The starting design was a 77-residue minibinder, largely helical, set against a carboxymuconolactone decarboxylase family protein from Chitiniphilus. Every structure and every effect on binding described here came from computation, and none from experiment.

The target sequence was: MRRTPTTSFHDAAHDTYQALLATSATLARGVLGPRLIELVNLRISQINGCAYCVDMHARDLLAQGCDWQWVNSVVTWHEVDFYTEAERAALGWAEAVTTLARHGRDDAYAALLPHFDERARAELTFVAAVMNTWNRMAITLESQVARAPELPRPAR

The starting binder was: DDDLASLGPYSLELRLIDVIDDLERDDAAVARLSDDILEAIIQLADRERRYGYAPPAFGRKLERFARRAERVLEARR

The binder met the target mainly through its first helix and through the end of its third helix and the loop beyond. In the first helix, Tyr10 lay against the target's Glu38, Met56 and His57, while its backbone and the neighbouring Ser11 hydrogen-bonded to the target's Asp60. Further along, Leu14 covered a patch formed by the target's Leu21, Ser24, Ala25 and Ala28, and Ile17 shared Leu21 and Ala25. Just before this helix, Leu7 rested on the target's Pro34.

In the third helix, Arg50 formed a salt bridge with the target's Glu150, and Tyr51 leaned on the target's Arg59 and Ala148. In the following loop, Tyr53 packed against the target's Tyr52 and Met56 and hydrogen-bonded to its Tyr52 and Asp55, while Pro55 touched the target's His10. Each candidate was made from the best design so far, the incumbent, and compared with it.

According to the prediction, the first replacement, Tyr51 to Glu, made the binder worse at holding the target. The tyrosine had lain against the target's Arg59 and Ala148, whereas the glutamate only grazed Ala146 and formed no salt bridge with the arginine. The binder also shifted, losing, among other contacts, the hydrogen bond from its Tyr53 to the target's Asp55. A broad ring probably suited this surface better than a small charged group. The starting design remained the incumbent.

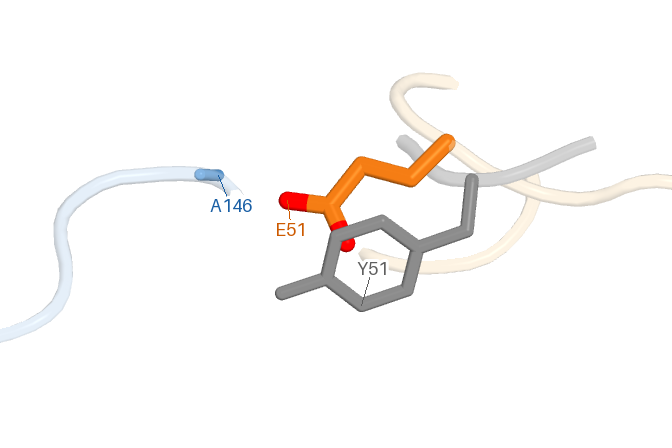
Tyr51 to Glu near the target's Ala146, with the old binder laid onto the new pose; in the close-ups the old side chain is gray, the new one orange and the target's residues blue. The close-ups each come from a single predicted structure, whose polar contacts are dashed; the description keeps to bonds found in a majority of the models.

Glu13 to Arg, together with Arg50 to Glu, greatly improved predicted binding. In the first helix, Glu13 had only brushed the target's Tyr17 and Leu21, but the longer arginine hydrogen-bonded to Tyr17. In the third, Glu50 gave up the salt bridge to the target's Glu150 and found no steady partner. Elsewhere, the binder's Tyr10 gained packing on the target's Asp60, and its Arg47 gained a hydrogen bond to the backbone of the target's Arg153. The original salt bridge was evidently dispensable, although the gain could not be assigned to either replacement alone. Both were carried forward in the new incumbent.

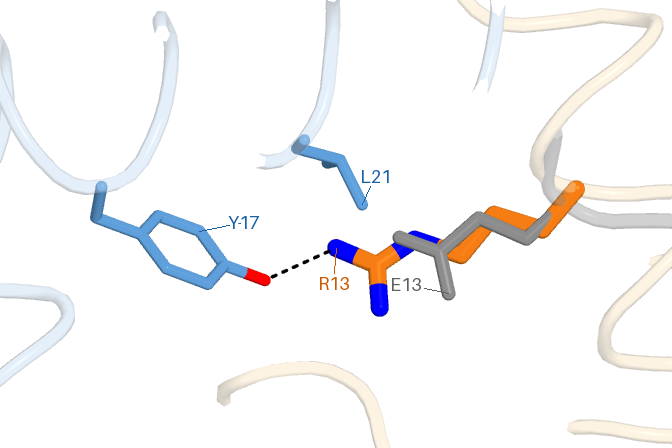
Glu13 to Arg, shown with the target's Tyr17 and Leu21.

The complex with the Leu7 to Phe candidate was predicted to bind far less tightly than the incumbent. Leucine, in the loop before the first helix, had rested on the target's Pro34; with phenylalanine, the binder could no longer be placed with confidence. Both side chains are hydrophobic, so the difficulty may have been one of shape, with a rigid ring fitting poorly where a smaller branched chain had sat. Leu7 was retained.

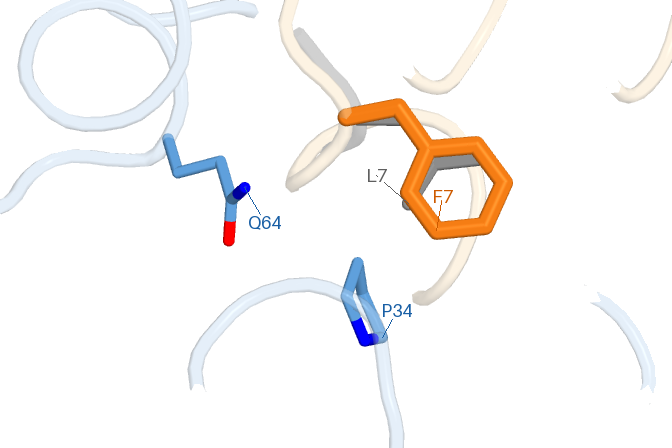
Leu7 to Phe beside the target's Pro34 and Gln64.

For Tyr10 to Phe combined with Arg47 to Trp, the computed verdict was much poorer binding. Tyr10 had packed among the target's Glu38, Met56, His57 and Asp60, and Arg47 had reached the backbone of the target's Arg153. The candidate removed a hydroxyl from the first site and a positive charge from the second, and no reliable arrangement of the complex emerged. This comparison could not apportion the loss between the two, and the pair was discarded.

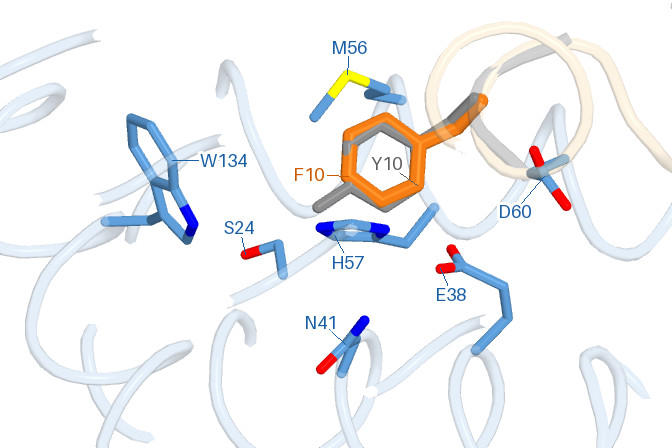
Tyr10 to Phe among the target's Ser24, Glu38, Asn41, Met56, His57, Asp60 and Trp134.

Introduced into the incumbent, Asp18 to Glu sharply loosened modelled binding. Locally it looked favourable: the first-helix aspartate had scarcely reached the target's Arg29, while the glutamate formed a salt bridge with it and also packed on Ala25. However, the binder moved. Its Leu14 left the target's Ala28, its Tyr53 lost the backbone hydrogen bond to the target's Tyr52, and its Arg47 lost the bond to the target's Arg153 and came close to the like-charged Arg59. One new ion pair had apparently been bought at the expense of the wider fit, and Asp18 stayed.

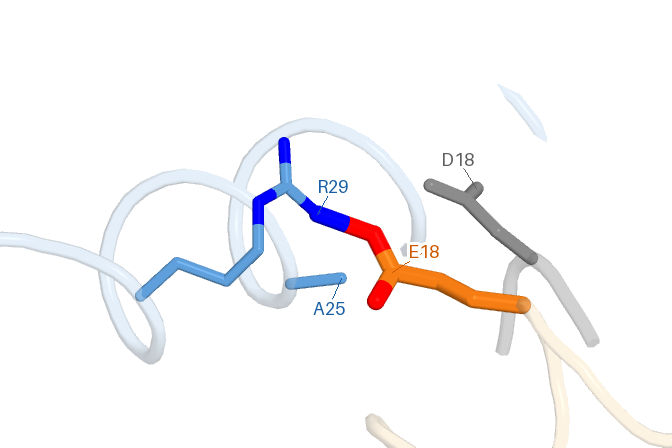
Asp18 to Glu with the target's Ala25 and Arg29.

Tyr10 to His left the binder, by prediction, about as good at holding the target as before. The histidine kept the packing on the target's Met56 and Asp60 and the backbone hydrogen bond to Asp60. It did not retain the contacts with Glu38 and His57, and the binder's Leu14 slipped off the target's Leu21. A smaller ring that could still make polar interactions thus seemed adequate here. With no clear gain, the incumbent kept its tyrosine.

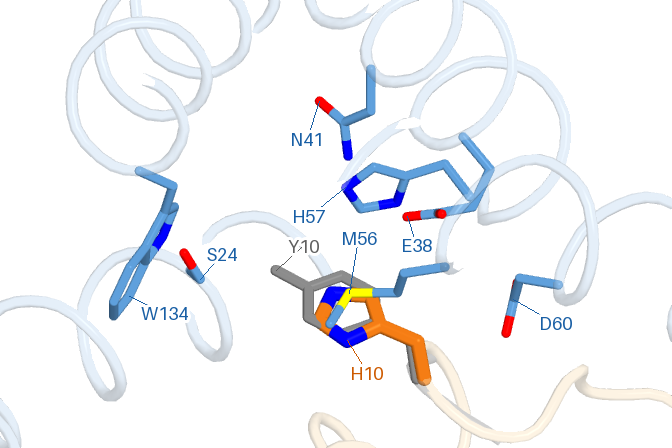
Tyr10 to His, drawn with nearby target residues including Glu38, Met56, His57 and Asp60.

Leu14 to Trp, paired with Asp18 to Glu, severely weakened predicted binding. Leu14 had fitted against the target's Leu21, Ser24, Ala25 and Ala28, with Asp18 on the fringe near Arg29, and the candidate gave no trustworthy pose. Tryptophan may have been too bulky for that closely packed helical face. Since Glu18 had already been harmful alone, however, the result said little about tryptophan itself. Neither replacement was kept.

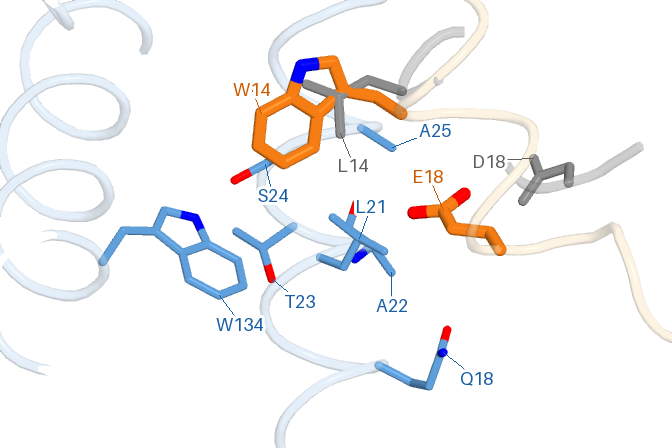
Leu14 to Trp and Asp18 to Glu, with the candidate laid onto the earlier design's pose near target residues including Leu21, Ser24 and Ala25.

With Pro9 to Phe and Ser11 to Ala, the complex was expected to be much weaker than the incumbent's. Both first-helix residues had engaged the target's Asp60, proline by packing and serine by hydrogen bonds from its backbone and side chain. The candidate's position on the target became uncertain. Alanine has no hydroxyl to offer a carboxylate, and phenylalanine adds bulk while removing proline's backbone constraint, so either could have been responsible. The incumbent stood.

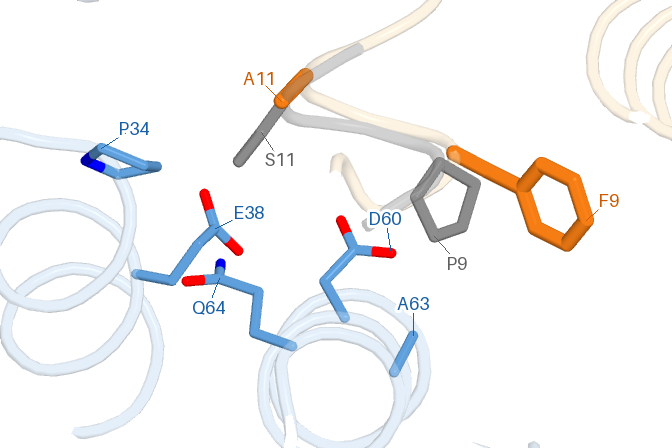
Ser11 to Ala and Pro9 to Phe near the target's Pro34, Glu38, Asp60, Ala63 and Gln64.

The computed result of Tyr10 to Phe on its own was far poorer binding. The packing on the target's Glu38, Met56, His57 and Asp60 gave way to a complex that could not be modelled confidently, so this replacement would have sufficed to sink the earlier pairing with Trp47. Given that histidine had been tolerated, the site seemed to prefer a ring with a polar group, in keeping with its charged and polar surroundings. This remained an inference, because tyrosine's identified hydrogen bond came from its backbone and not its hydroxyl. Tyr10 was again retained.

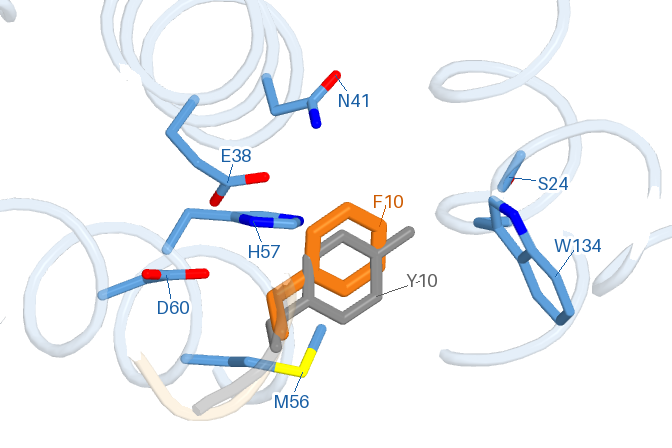
Tyr10 to Phe alone, with target residues including Glu38, Asn41, Met56, His57 and Asp60.

Placing Tyr53 to Pro in the incumbent greatly loosened its predicted grip. This loop tyrosine had packed on the target's Tyr52 and Met56 and hydrogen-bonded to Tyr52, Asp55 and the backbone of Met56. With proline, no dependable binding mode was found. Proline lacks the aromatic ring, the hydroxyl and the backbone amide hydrogen, and it restricts the shape of a loop, so it probably removed several supports at once. It was not adopted.

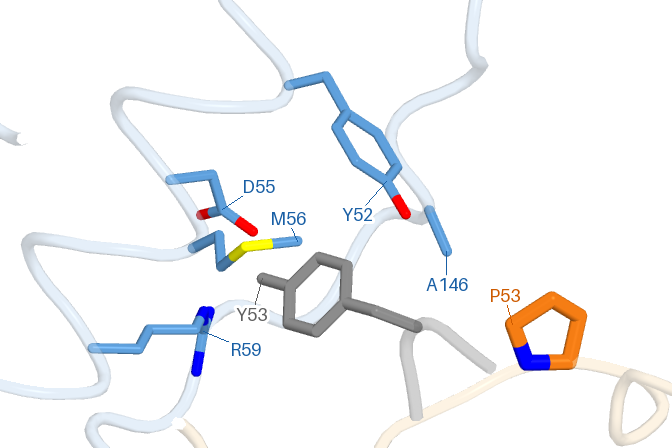
Tyr53 to Pro, with the candidate laid onto the earlier design's pose beside the target's Tyr52, Asp55, Met56, Arg59 and Ala146.

In the model, Tyr51 to Leu made the binder worse at holding the target. In the incumbent, this third-helix tyrosine had hydrogen-bonded to the target's Asp55 as well as packing on Arg59 and Ala148. Leucine made only glancing contact with Arg59. As both a charged and a hydrophobic substitute had now fallen short, the position appeared to benefit from tyrosine's reach and flat face, and perhaps its hydroxyl. The tyrosine stayed.

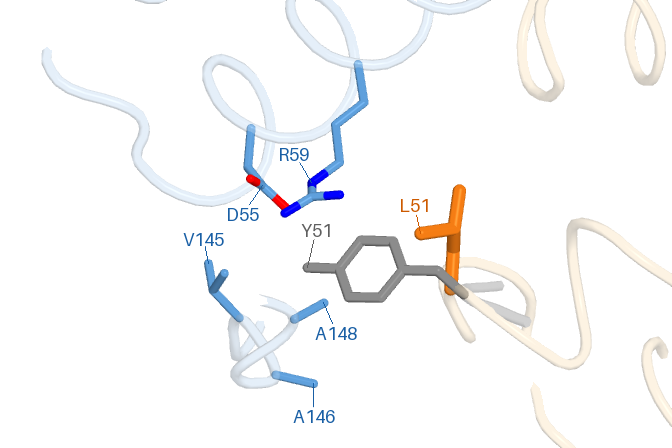
Tyr51 to Leu with the target's Asp55, Arg59, Val145, Ala146 and Ala148.

Leu14 to Asp, made alongside Arg15 to Phe, markedly weakened computed binding. Leu14 had covered the patch around the target's Leu21 and Ala25, whereas Arg15 had only skimmed the target's Ala28 and Arg29. The candidate could not be seated with any certainty. Pressing a carboxylate against a largely nonpolar surface is costly, which made Asp14 the more obvious suspect, but the two replacements were not separated. Both were dropped.

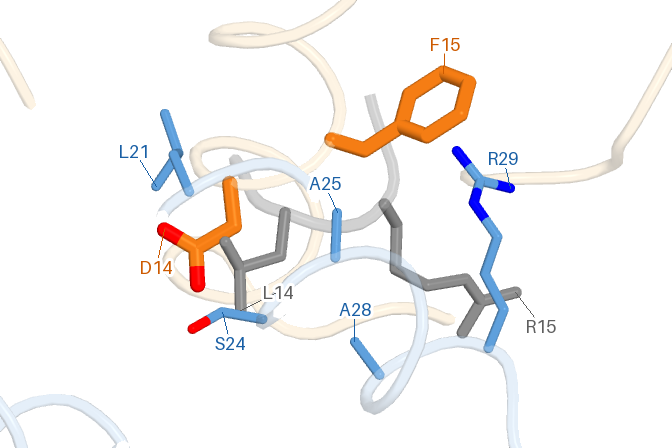
Leu14 to Asp and Arg15 to Phe, with the candidate laid onto the earlier design's pose near the target's Leu21, Ser24, Ala25, Ala28 and Arg29.

The Arg47 to Leu candidate was modelled as binding far less tightly than the incumbent. Arginine had extended from the third helix to hydrogen-bond with the backbone of Arg153, in a loop near the end of the target chain. Leucine yielded no credible pose. The shorter side chain may have lacked the reach to engage the target from this position, although the result did not show that this particular hydrogen bond was required. The incumbent was unchanged.

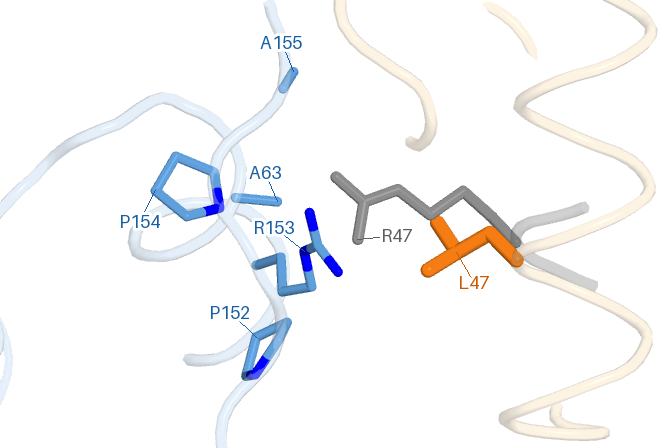
Arg47 to Leu, with the candidate laid onto the earlier design's pose near the target's Ala63, Pro152, Arg153, Pro154 and Ala155.

For Asp27 to Pro, the predicted outcome was improved binding. The position lay in the second helix, and neither residue made steady contact with the target. The one gain was elsewhere, where the binder's Ala5 came to rest on the target's Arg156. Proline might have stiffened the local backbone, or the loss of a charge might have helped, but the contacts did not explain the improvement. This candidate became the incumbent.

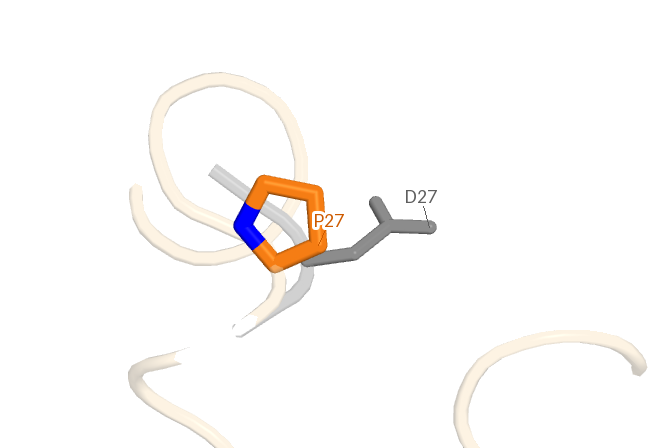
Asp27 to Pro, with no target residue close enough to be drawn.

Built into that incumbent, Ile17 to Val and Arg47 to Trp together tightened predicted binding. Valine kept isoleucine's first-helix contact with the target's Leu21, while tryptophan exchanged the hydrogen bond to the target's Arg153 for packing on its Ala63. The gain came despite the loss of a backbone hydrogen bond between the binder's Ala5 and the target's Arg156, and of packing by Tyr10 on the target's Asp60 and by Leu14 on the target's Leu21. Position 47 therefore did not need a charge, and a large ring perhaps reached a surface that leucine could not. Neither replacement could be credited alone, and both were carried forward.

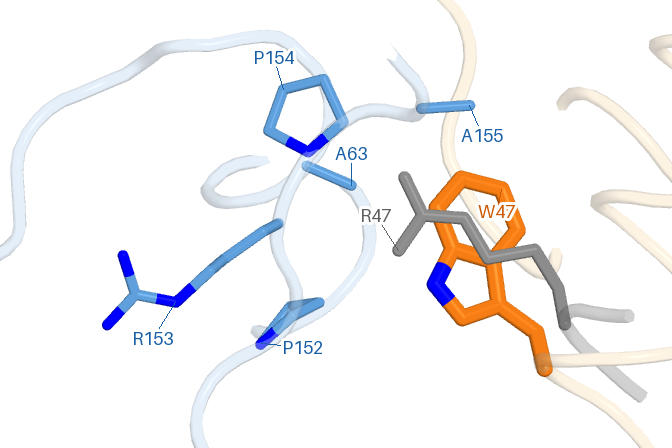
Arg47 to Trp beside the target's Ala63, Pro152, Arg153, Pro154 and Ala155.

By the calculation, Leu14 to Ala with Tyr53 to Pro left the binder much worse at holding the target. Leu14 had packed on the target's Ser24, Ala25 and Ala28, and Tyr53 by now both packed against and hydrogen-bonded to the target's Tyr52, Asp55 and Arg59, besides touching Met56. No convincing complex was obtained. Alanine would have covered less of its patch, but Pro53 alone had been enough to disrupt an earlier incumbent, so the cost of Ala14 remained unknown. The pair was rejected.

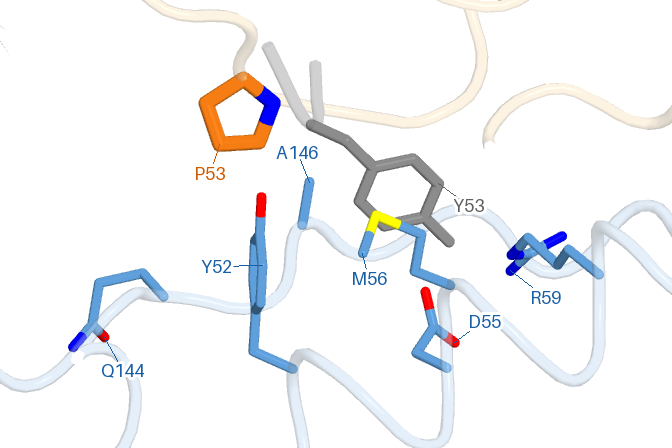
Tyr53 to Pro, with the candidate laid onto the earlier design's pose near target residues including Tyr52, Asp55, Met56 and Arg59.

Tyr10 to Ile, accompanied by Trp47 to Asp, strongly weakened predicted binding. Tyr10 had lain against the target's Glu38, Met56 and His57, and Trp47 against its Ala63; without them, the binder's placement was unresolved. Isoleucine offered neither a ring nor a polar group, and aspartate was short and charged where a broad side chain had packed. Both were plausible liabilities given the earlier candidates, though neither was isolated. The incumbent was retained.

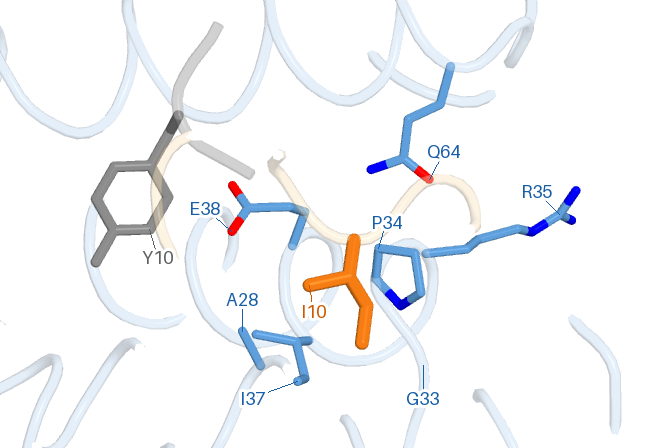
Tyr10 to Ile, with the candidate laid onto the earlier design's pose near target residues including Pro34, Ile37, Glu38 and Gln64.

The best design overall was thus the incumbent carrying Glu13 to Arg, Ile17 to Val, Asp27 to Pro, Arg47 to Trp and Arg50 to Glu. Its interface was modelled with confidence, and it was predicted to bind far better than the starting design.

Its sequence was: DDDLASLGPYSLRLRLVDVIDDLERDPAAVARLSDDILEAIIQLADWEREYGYAPPAFGRKLERFARRAERVLEARR

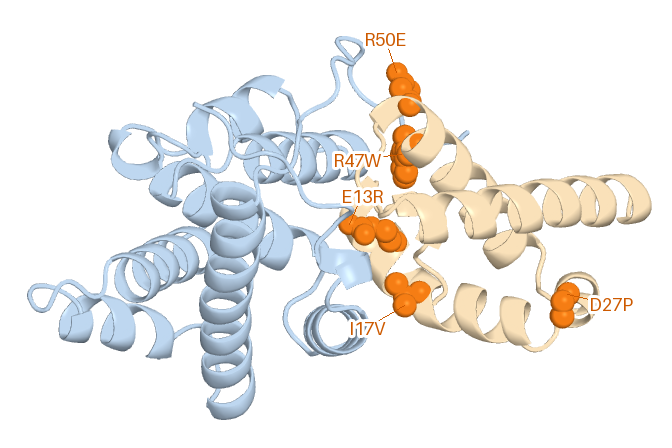
The whole final complex, with the target in pale blue, the binder in pale orange and the side chains that differ from the start as orange spheres.

Taken together, the predictions favoured a binder that kept its original anchors. In the first helix, these were a polar aromatic residue at position 10 (tyrosine, or about equally histidine) against the target's Met56 and Asp60, Pro9 and Ser11 at that same aspartate, and aliphatic side chains at 14 and 17 on the target's helical face from Leu21 to Ala28. Leucine was preferred at position 7, against the target's Pro34. At the other contact region, the predictions favoured tyrosines at 51 and 53, combining ring packing and hydrogen bonding around the target's Tyr52, Asp55, Met56 and Arg59, and a large side chain at 47, either arginine or tryptophan. The support for Pro9, Ser11 and Leu14 came only from combined replacements, as did the gains with Arg13 and Glu50 and with Val17 and Trp47, while Pro27 helped from outside the interface.

The predictions disfavoured phenylalanine at 7 or 10, leucine at 47, glutamate or leucine at 51, and proline at 53. They also gave little reason to pursue salt bridges at the edge of the site: the one to the target's Glu150 was lost in a much better candidate, and the one from Glu18 to the target's Arg29 appeared in a much worse candidate that had shifted on the target.